The starting design is an antibody Fv, with heavy (HC) and light (LC) variable domains, modelled against a patch of loops and helices on uroporphyrin-III methyltransferase. Every structure and binding effect described here is computed rather than measured.

Target: MIIHCKRAYEAASAGDGQRFLVDRLWPRGVSREQLQAQWLKDVAPSTELRQWFDHRAERWDAFRQRYQQELAAHPQLLAPLRDALDAGPVTLVYGARDTEHNQAVALREYLLSHPRRTP

Starting design: VH: QVQLVQSGAEVKKPGSSVKVSCKASGYTFARHYTHWVRQAPGQGLEWMGEILLYYDETDYNQRFKGRVTITADESTSTAYMELSSLRSEDTAVYYCAREEPGMSWALDIWGQGTLVTVSS VL: DIVMTQTPLSLSVTPGQPASISCRSSQSVINVLISNSLHWYLQKPGQSPQLLIYEGSKRFSGVPDRFSGSGSGTDFTLKISRVEAEDVGVYYCMQGKEKPFTFGQGTKLEIK

Predicted structure:
């Protein structure tokens, strides 16, 4: 499985495959034409979890665990991502400035460790 | 239907304050920036500031620093703009407007406007 | 602040004739991803502003195709191919690139 994480403010490229916005809020200033992503707002962390995390790096480990619990509780929400991964590369698009501690990174980790079929 | 409905016209004395309300309907209020823009009689448009409840963000035009306060109440889907230390130059129509996501800061829905008259 | 300068400030047009309005910014209003943050509004007499053109050239929902926008960087143009009586009002350009967001002075369109 090839899963990229890319900020909404980076240009799309051919190697991105299918693009999915995993954020509950649209990236400000980015046009719909420019983003070229399917919006999966319900896959994004809950509003309460995102607000608690508030981009604090010291909360990253707890955020990852709590977000992965949210994903595990609603596996049906991942179907578009899993279907796209069967067809090719996927890019998880996010708005956060921190490229290492964000929900796209945590979602990528979850998908890689919980494939639809164990290899 | 998507709309913004503002409070009615007000007449104020210099040195007082005014608070204008802007009630949103037909969309998820907390996830959209709401802007305030004013227009003095016979004049152009002047941006005053903005609010987004989702990230608890406010920002103001520095021209009004210290005099404008923008708040919102999610439970009533209502934004508020309060302007203090009123002067005759603050006589204007005050608009709220919604920023539509994916349109690069475009303001797609505007309230009907609220005339505030400051008598000198 | 980014200064938006409109020309002309007023124009009078015979119905059915074209009209053109220029908006010039003191700095580029294109953001990092070439997303154009230049928008056009019409304020008809006694009404609130309404969005006409966003991102320099995209017509907002319900806007007739006789309205078109063009330009790049610092120079933008709104064109009306055939002016109608309902087009009367004041046209404003707006930049959304940086705060404070700013508007042009307005261009008043009248029918001869």
């Amino acid at each position: 499985m090839i899963i990229h994480c890319k900020r909404a403010y980076e240009a799309a490229s051919a190697g991105d495959g299918q693009r999915f916005l995993v954020d509950r809020l649209w990236p400000r200033g980015v046009s719909r034409e420019q983003l070229q992503a399917q919006w999966l707002k319900d896959v994004a962390p809950s509003t309460e979890l995102r607000q608690w995390f508030d981009h604090r790096a010291e909360r990253w480990d707890a955020f990852r665990q709590r977000y992965q619990q949210e994903l595990a509780a609603h596996p049906q929400l991942l179907a578009p991502l899993r279907d796209a991964l069967d067809a090719g590369p996927v890019t998880l698009v996010y708005g956060a400035r921190d490229t290492e501690h964000n929900q796209a990174v945590a979602l990528r980790e979850y998908l890689l460790s919980h494939p639809r079929r164990t290899p | 239907q998507v709309q913004l409905v503002q409070s009615g016209a007000e007449v104020k004395k210099p040195g007082s304050s005014v608070k204008v309300s802007c009630k949103a309907s037909g969309y998820t209020f907390a996830r959209h920036y709401t802007h305030w823009v004013r227009q003095a009689p016979g004049q152009g448009l002047e941006w005053m500031g903005e609010i987004l409840l989702y990230y608890d963000e406010t920002d103001y035009n520095q021209r009004f620093k210290g005099r404008v306060t923008i708040t919102a109440d999610e439970s009533t889907s209502t934004a508020y703009m309060e302007l203090s230390s009123l002067r005759s130059e603050d006589t204007a129509v005050y608009y709220c407007a919604r920023e539509e996501p994916g349109m690069s800061w475009a303001l797609d829905i505007w309230g009907q406007g609220t005339l505030v008259t400051v008598s000198s | 602040d980014i200064v938006m300068t409109q020309t002309p400030l007023s124009l009078s047009v015979t119905p059915g004739q074209p009209a053109s309005i220029s908006c010039r910014s003191s700095q580029s209003v294109i953001n990092v991803l070439i997303s154009n943050s230049l928008h056009w509004y019409l304020q008809k007499p006694g009404q609130s502003p309404q969005l006409l053109i966003y991102e320099g050239s995209k017509r907002f929902s319900g806007v007739p195709d006789r309205f078109s926008g063009s330009g790049s960087g610092t120079d933008f143009t709104l064109k009306i191919s055939r002016v109608e009586a309902e087009d009367v009002g004041v046209y404003y350009c707006m930049q959304g690139k940086e705060k404070p967001f700013t508007f042009g002075q307005g261009t008043k369109l009248e029918i001869k």

Numbering is sequential along each chain, with no antibody scheme, and residues without an HC or LC label belong to the target. Target Arg28 forms salt bridges with HC Glu50 and HC Glu99 and lies against HC Tyr33 and HC Trp105. CDR-H3 also holds Arg32, while HC Tyr54 and HC Tyr55 cover Leu25 and Arg50. The light chain meets the helical residues Glu33 and Gln34.

Trial 1 introduces HC R31E + LC I34G, and predicted binding is greatly improved. In CDR-H1, HC Arg31 puts a positive charge beside Arg24 and Lys41. The glutamate keeps the contact with Leu25, rests against Arg24 and forms a salt bridge with Lys41. LC position 34 only grazes Gln34 with either residue. Relief of charge repulsion is the likeliest explanation, although neighboring contacts also shift and neither mutation is tested alone. The double mutant becomes the working design.

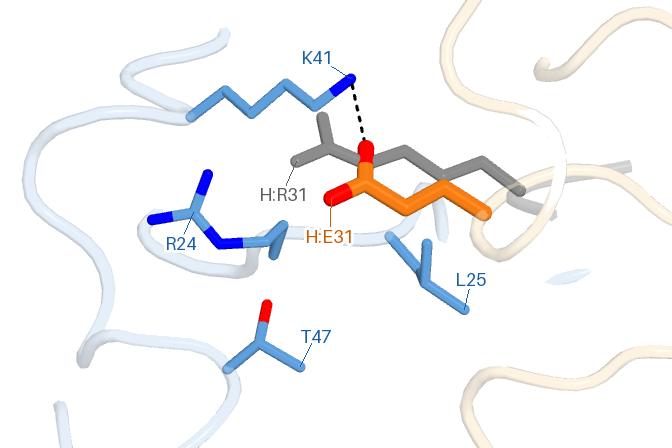
HC R31E with Arg24, Leu25, Lys41 and Thr47, showing the old side chain in gray, the new one in orange and target residues in blue. Here and below, any dashes link polar atoms that lie close in one sampled model; only those that persist from model to model count as bonds in the text.

Trial 2, LC E55R + LC K58E, is strongly disfavored by the calculation. In CDR-L2, LC Arg55 lies against Ser31 and takes over the Glu33 salt bridge from LC Lys58, while LC Glu58 finds no lasting partner. LC Ser35 also loses a hydrogen bond to Gln34. The relocated bridge appears to be a poor substitute, but the cost cannot be assigned to either mutation.

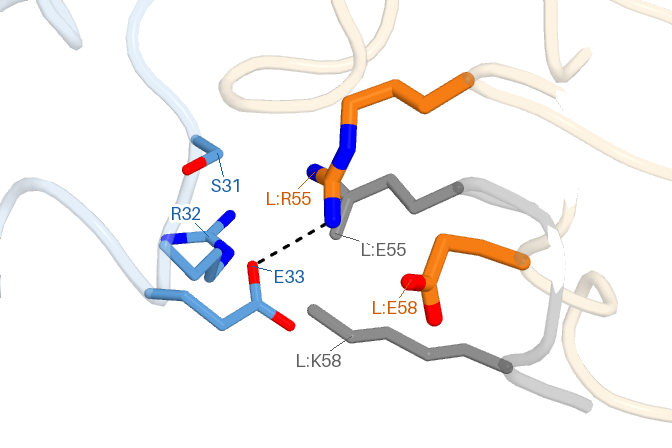
LC E55R + LC K58E with target Ser31, Arg32 and Glu33.

In trial 3, HC P101D leaves predicted binding essentially unchanged. Like the proline, this CDR-H3 aspartate contacts Trp26 and makes a backbone hydrogen bond to Arg32. An added contact with Trp39 brings no evident benefit, and the proline stays.

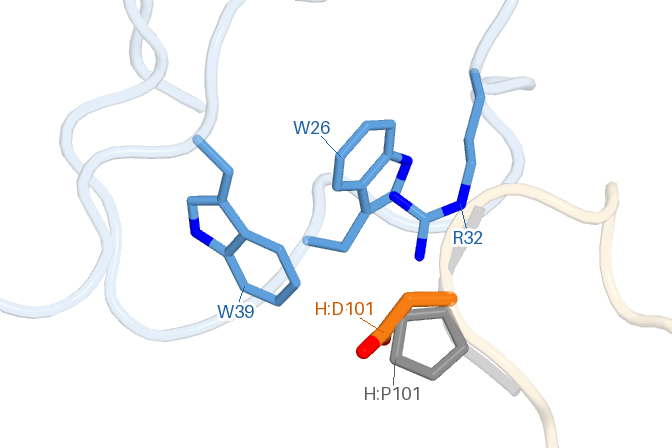
HC P101D with target Trp26, Arg32 and Trp39.

Trial 4 tests HC G102Y + LC V32W, which is about level with the working design by the score. HC Tyr102 lies against Trp26 and Arg32 but gives up the glycine's main-chain hydrogen bond with Arg32, and HC Pro101 loses its bond to that residue too. LC Trp32 settles against Tyr9, which the valine scarcely reaches. Added packing may be offset by lost hydrogen bonding. Neither mutation is kept.

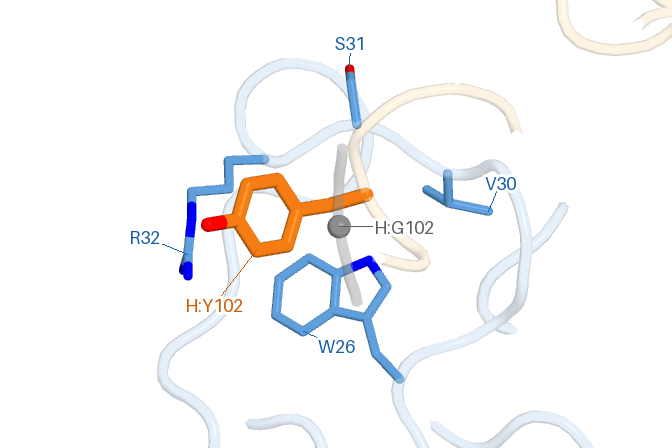
HC G102Y with target Trp26, Val30, Ser31 and Arg32.

With LC S35V in trial 5, predicted binding is reduced. This CDR-L1 serine hydrogen-bonds to Gln34 through both its backbone and its side chain. Valine offers only packing against Ser31 and Gln34, which seems a poor exchange on so polar a surface.

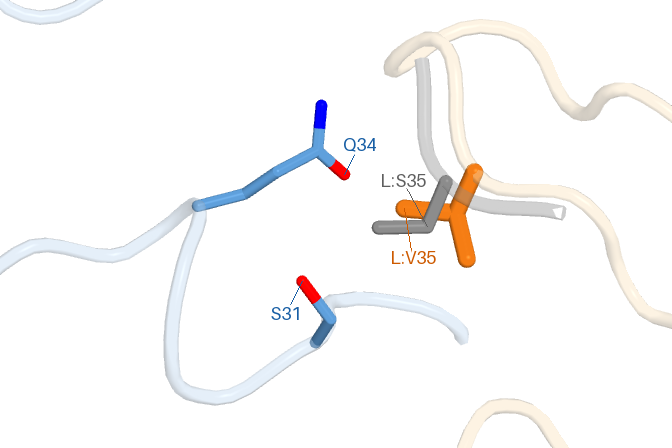
LC S35V with target Ser31 and Gln34.

Trial 6, LC S35N, is also inferior by the score. Asparagine is polar, yet it loses the serine's bonds and only brushes Gly29, Ser31 and Gln34, while LC Leu33 slips off Gln34. Together, the two substitutions suggest that the site suits the short reach of the serine hydroxyl.

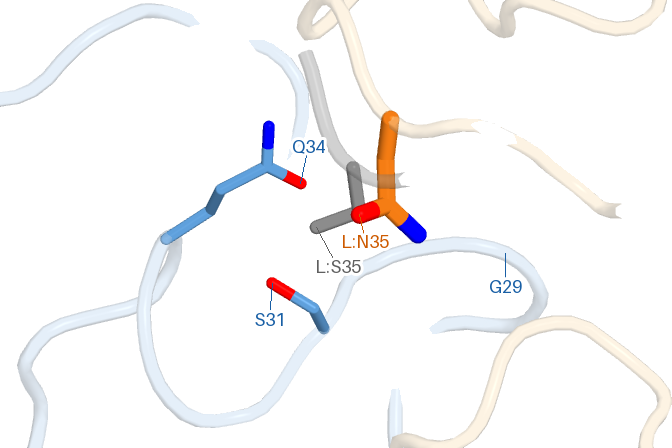
LC S35N with target Gly29, Ser31 and Gln34.

In trial 7, HC E99Q sharply reduces predicted binding. Glutamine has nearly the shape of the CDR-H3 glutamate but lacks the charge that pairs with Arg28. That loss is a plausible cause, although the variant cannot be placed reliably enough to read its contacts.

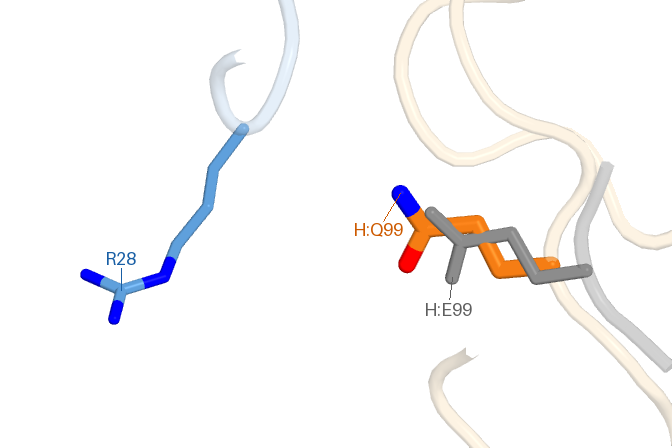
HC E99Q with target Arg28.

Trial 8 makes LC K99W, and the calculation strongly disfavors it. The CDR-L3 lysine sits near the similarly charged Arg28, whereas tryptophan hardly touches that residue. HC Tyr33 loses a hydrogen bond to Arg28 that it gained in trial 1. These changes do not readily explain so large a penalty.

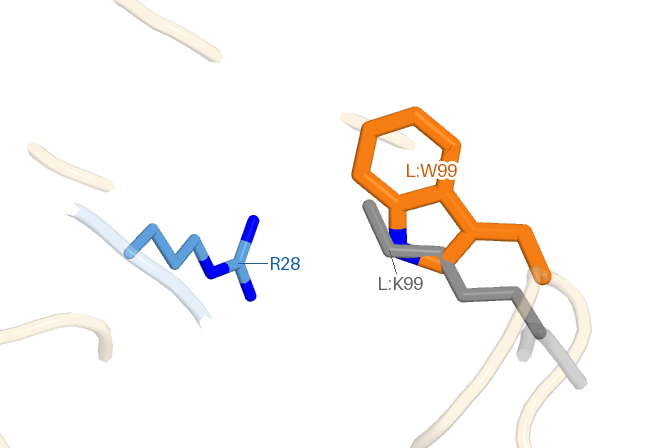
LC K99W with target Arg28.

Trial 9, HC E50P, is far inferior by the score. It removes the CDR-H2 salt bridge to Arg28, and no dependable binding geometry emerges. Proline may also distort the backbone, so the effects of charge and structure cannot be separated.

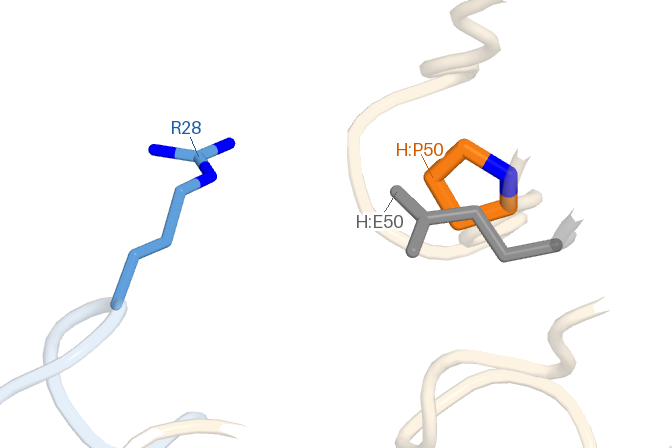
HC E50P with target Arg28.

For HC Y33D in trial 10, predicted binding is about the same. The CDR-H1 tyrosine's packing and hydrogen bond with Arg28 give way to a salt bridge. HC Glu57 also pairs with Arg28, but HC Glu99 lets go of it, and light-chain hydrogen bonds to Gln34 are lost. The arginine appears to exchange partners for no net gain, and the working design remains that of trial 1.

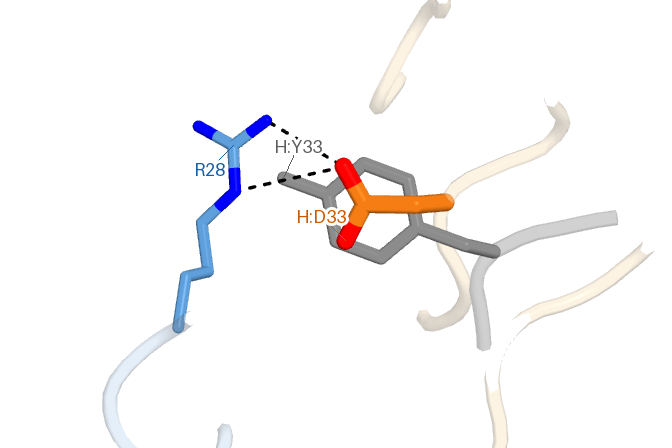
HC Y33D with target Arg28.

Trial 11, HC S104Y, is disfavored by the calculation. The CDR-H3 serine only skims Gly29 and Ser31, while tyrosine rests on Gly29. The contacts show no clear reason for the decline, and the serine is retained.

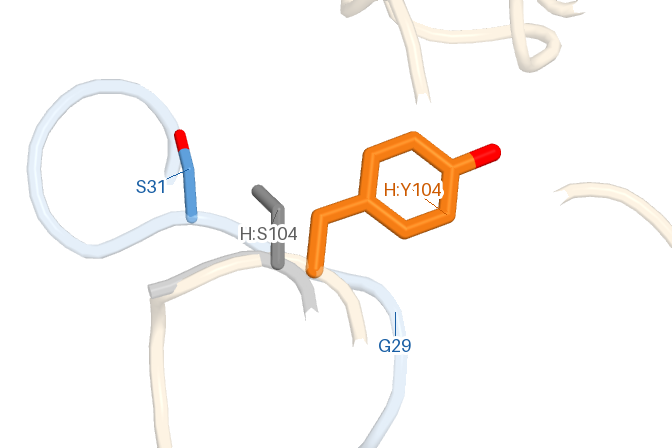
HC S104Y with target Gly29 and Ser31.

In trial 12, HC W105T improves predicted binding. The CDR-H3 tryptophan covers Arg28 and Gly29, whereas threonine touches only Arg28, and HC Tyr33 loses its hydrogen bond to that arginine. Since contacts are only lost, they do not account for the gain, though a smaller side chain may ease crowding against the target loop. The mutation joins the working design.

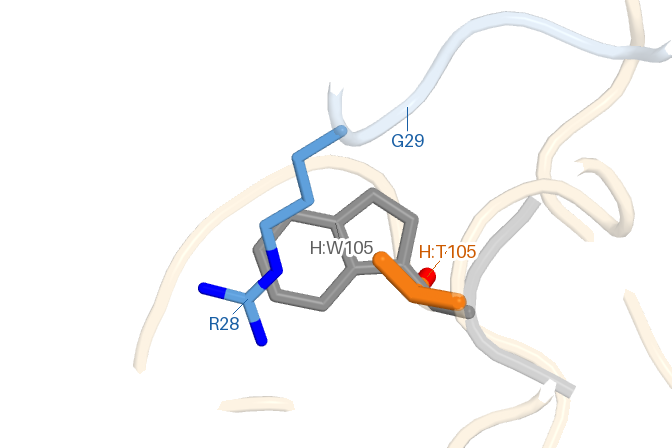
HC W105T with target Arg28 and Gly29.

Trial 13 tests HC E50Y, and predicted binding is reduced. Tyrosine lies against Arg28 and hydrogen-bonds to it in place of the salt bridge. HC Glu57 picks up a bridge to Arg28, while HC Thr105 loses contact with it. As with proline, the result suggests that a negative charge is preferred at HC position 50 itself, and the glutamate stays.

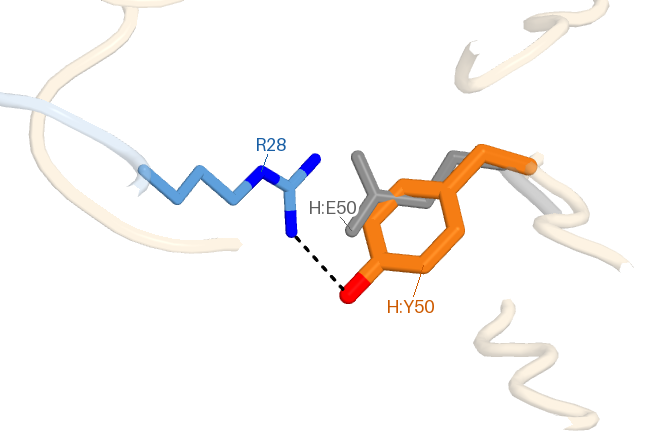
HC E50Y with target Arg28.

Trial 14, LC N31L, is superior by the score. The CDR-L1 asparagine hydrogen-bonds to the backbone of Gly29, and leucine packs against that residue instead. Glycine leaves its backbone accessible, which may suit a nonpolar neighbor. Elsewhere, HC Thr105 leaves Arg28, and LC Glu55 leaves Ser31 and sits near the similarly charged Glu33, neither an obvious help. The mutation is carried forward.

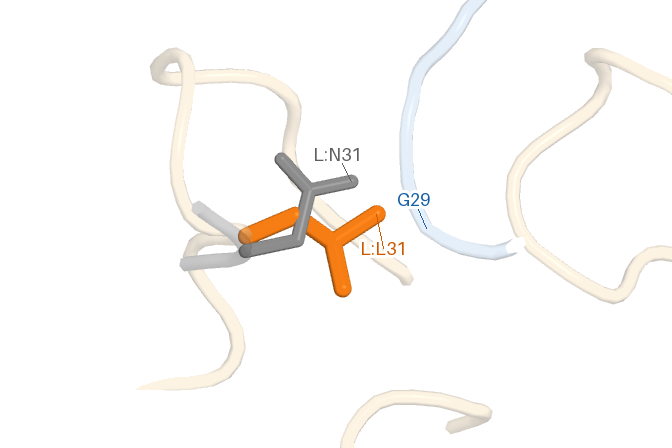
LC N31L with target Gly29.

The best design overall carries HC R31E + HC W105T + LC N31L + LC I34G. Its predicted binding is greatly improved over the start, and its interface is modelled with confidence.

Final design: VH: QVQLVQSGAEVKKPGSSVKVSCKASGYTFAEHYTHWVRQAPGQGLEWMGEILLYYDETDYNQRFKGRVTITADESTSTAYMELSSLRSEDTAVYYCAREEPGMSTALDIWGQGTLVTVSS VL: DIVMTQTPLSLSVTPGQPASISCRSSQSVILVLGSNSLHWYLQKPGQSPQLLIYEGSKRFSGVPDRFSGSGSGTDFTLKISRVEAEDVGVYYCMQGKEKPFTFGQGTKLEIK

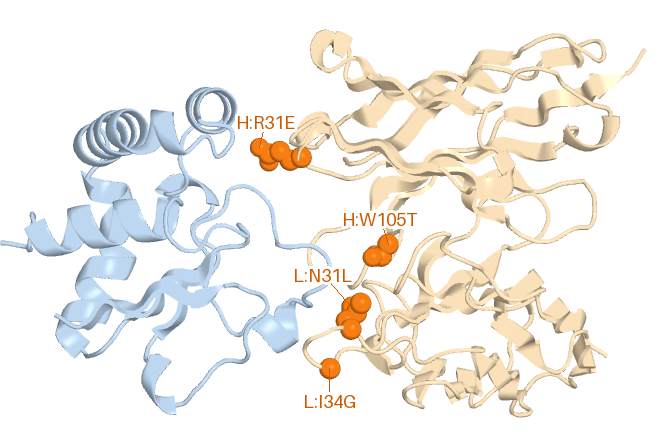
The final complex, with the target in pale blue, the binder in pale orange and the side chains that differ from the start as orange spheres.

Against this target, the predictions favor acidic side chains facing the basic surface: HC Glu50 and HC Glu99 at Arg28, and probably HC Glu31 at Arg24 and Lys41. The modelled interface also rests on HC Glu100 and the backbone of HC Pro101 and HC Gly102 at Arg32, and on HC Tyr54 and HC Tyr55 over Leu25 and Arg50, although that glutamate and those tyrosines are never varied. Near Gly29, the calculation prefers small residues at HC 104 and HC 105 and leucine at LC 31. Along Ser31 to Gln34, it prefers serine at LC 35 and the original arrangement of LC Glu55 and LC Lys58. The predictions argue against neutralizing HC Glu50 or HC Glu99, replacing LC Lys99 with tryptophan, or adding aromatic bulk merely to gain contact.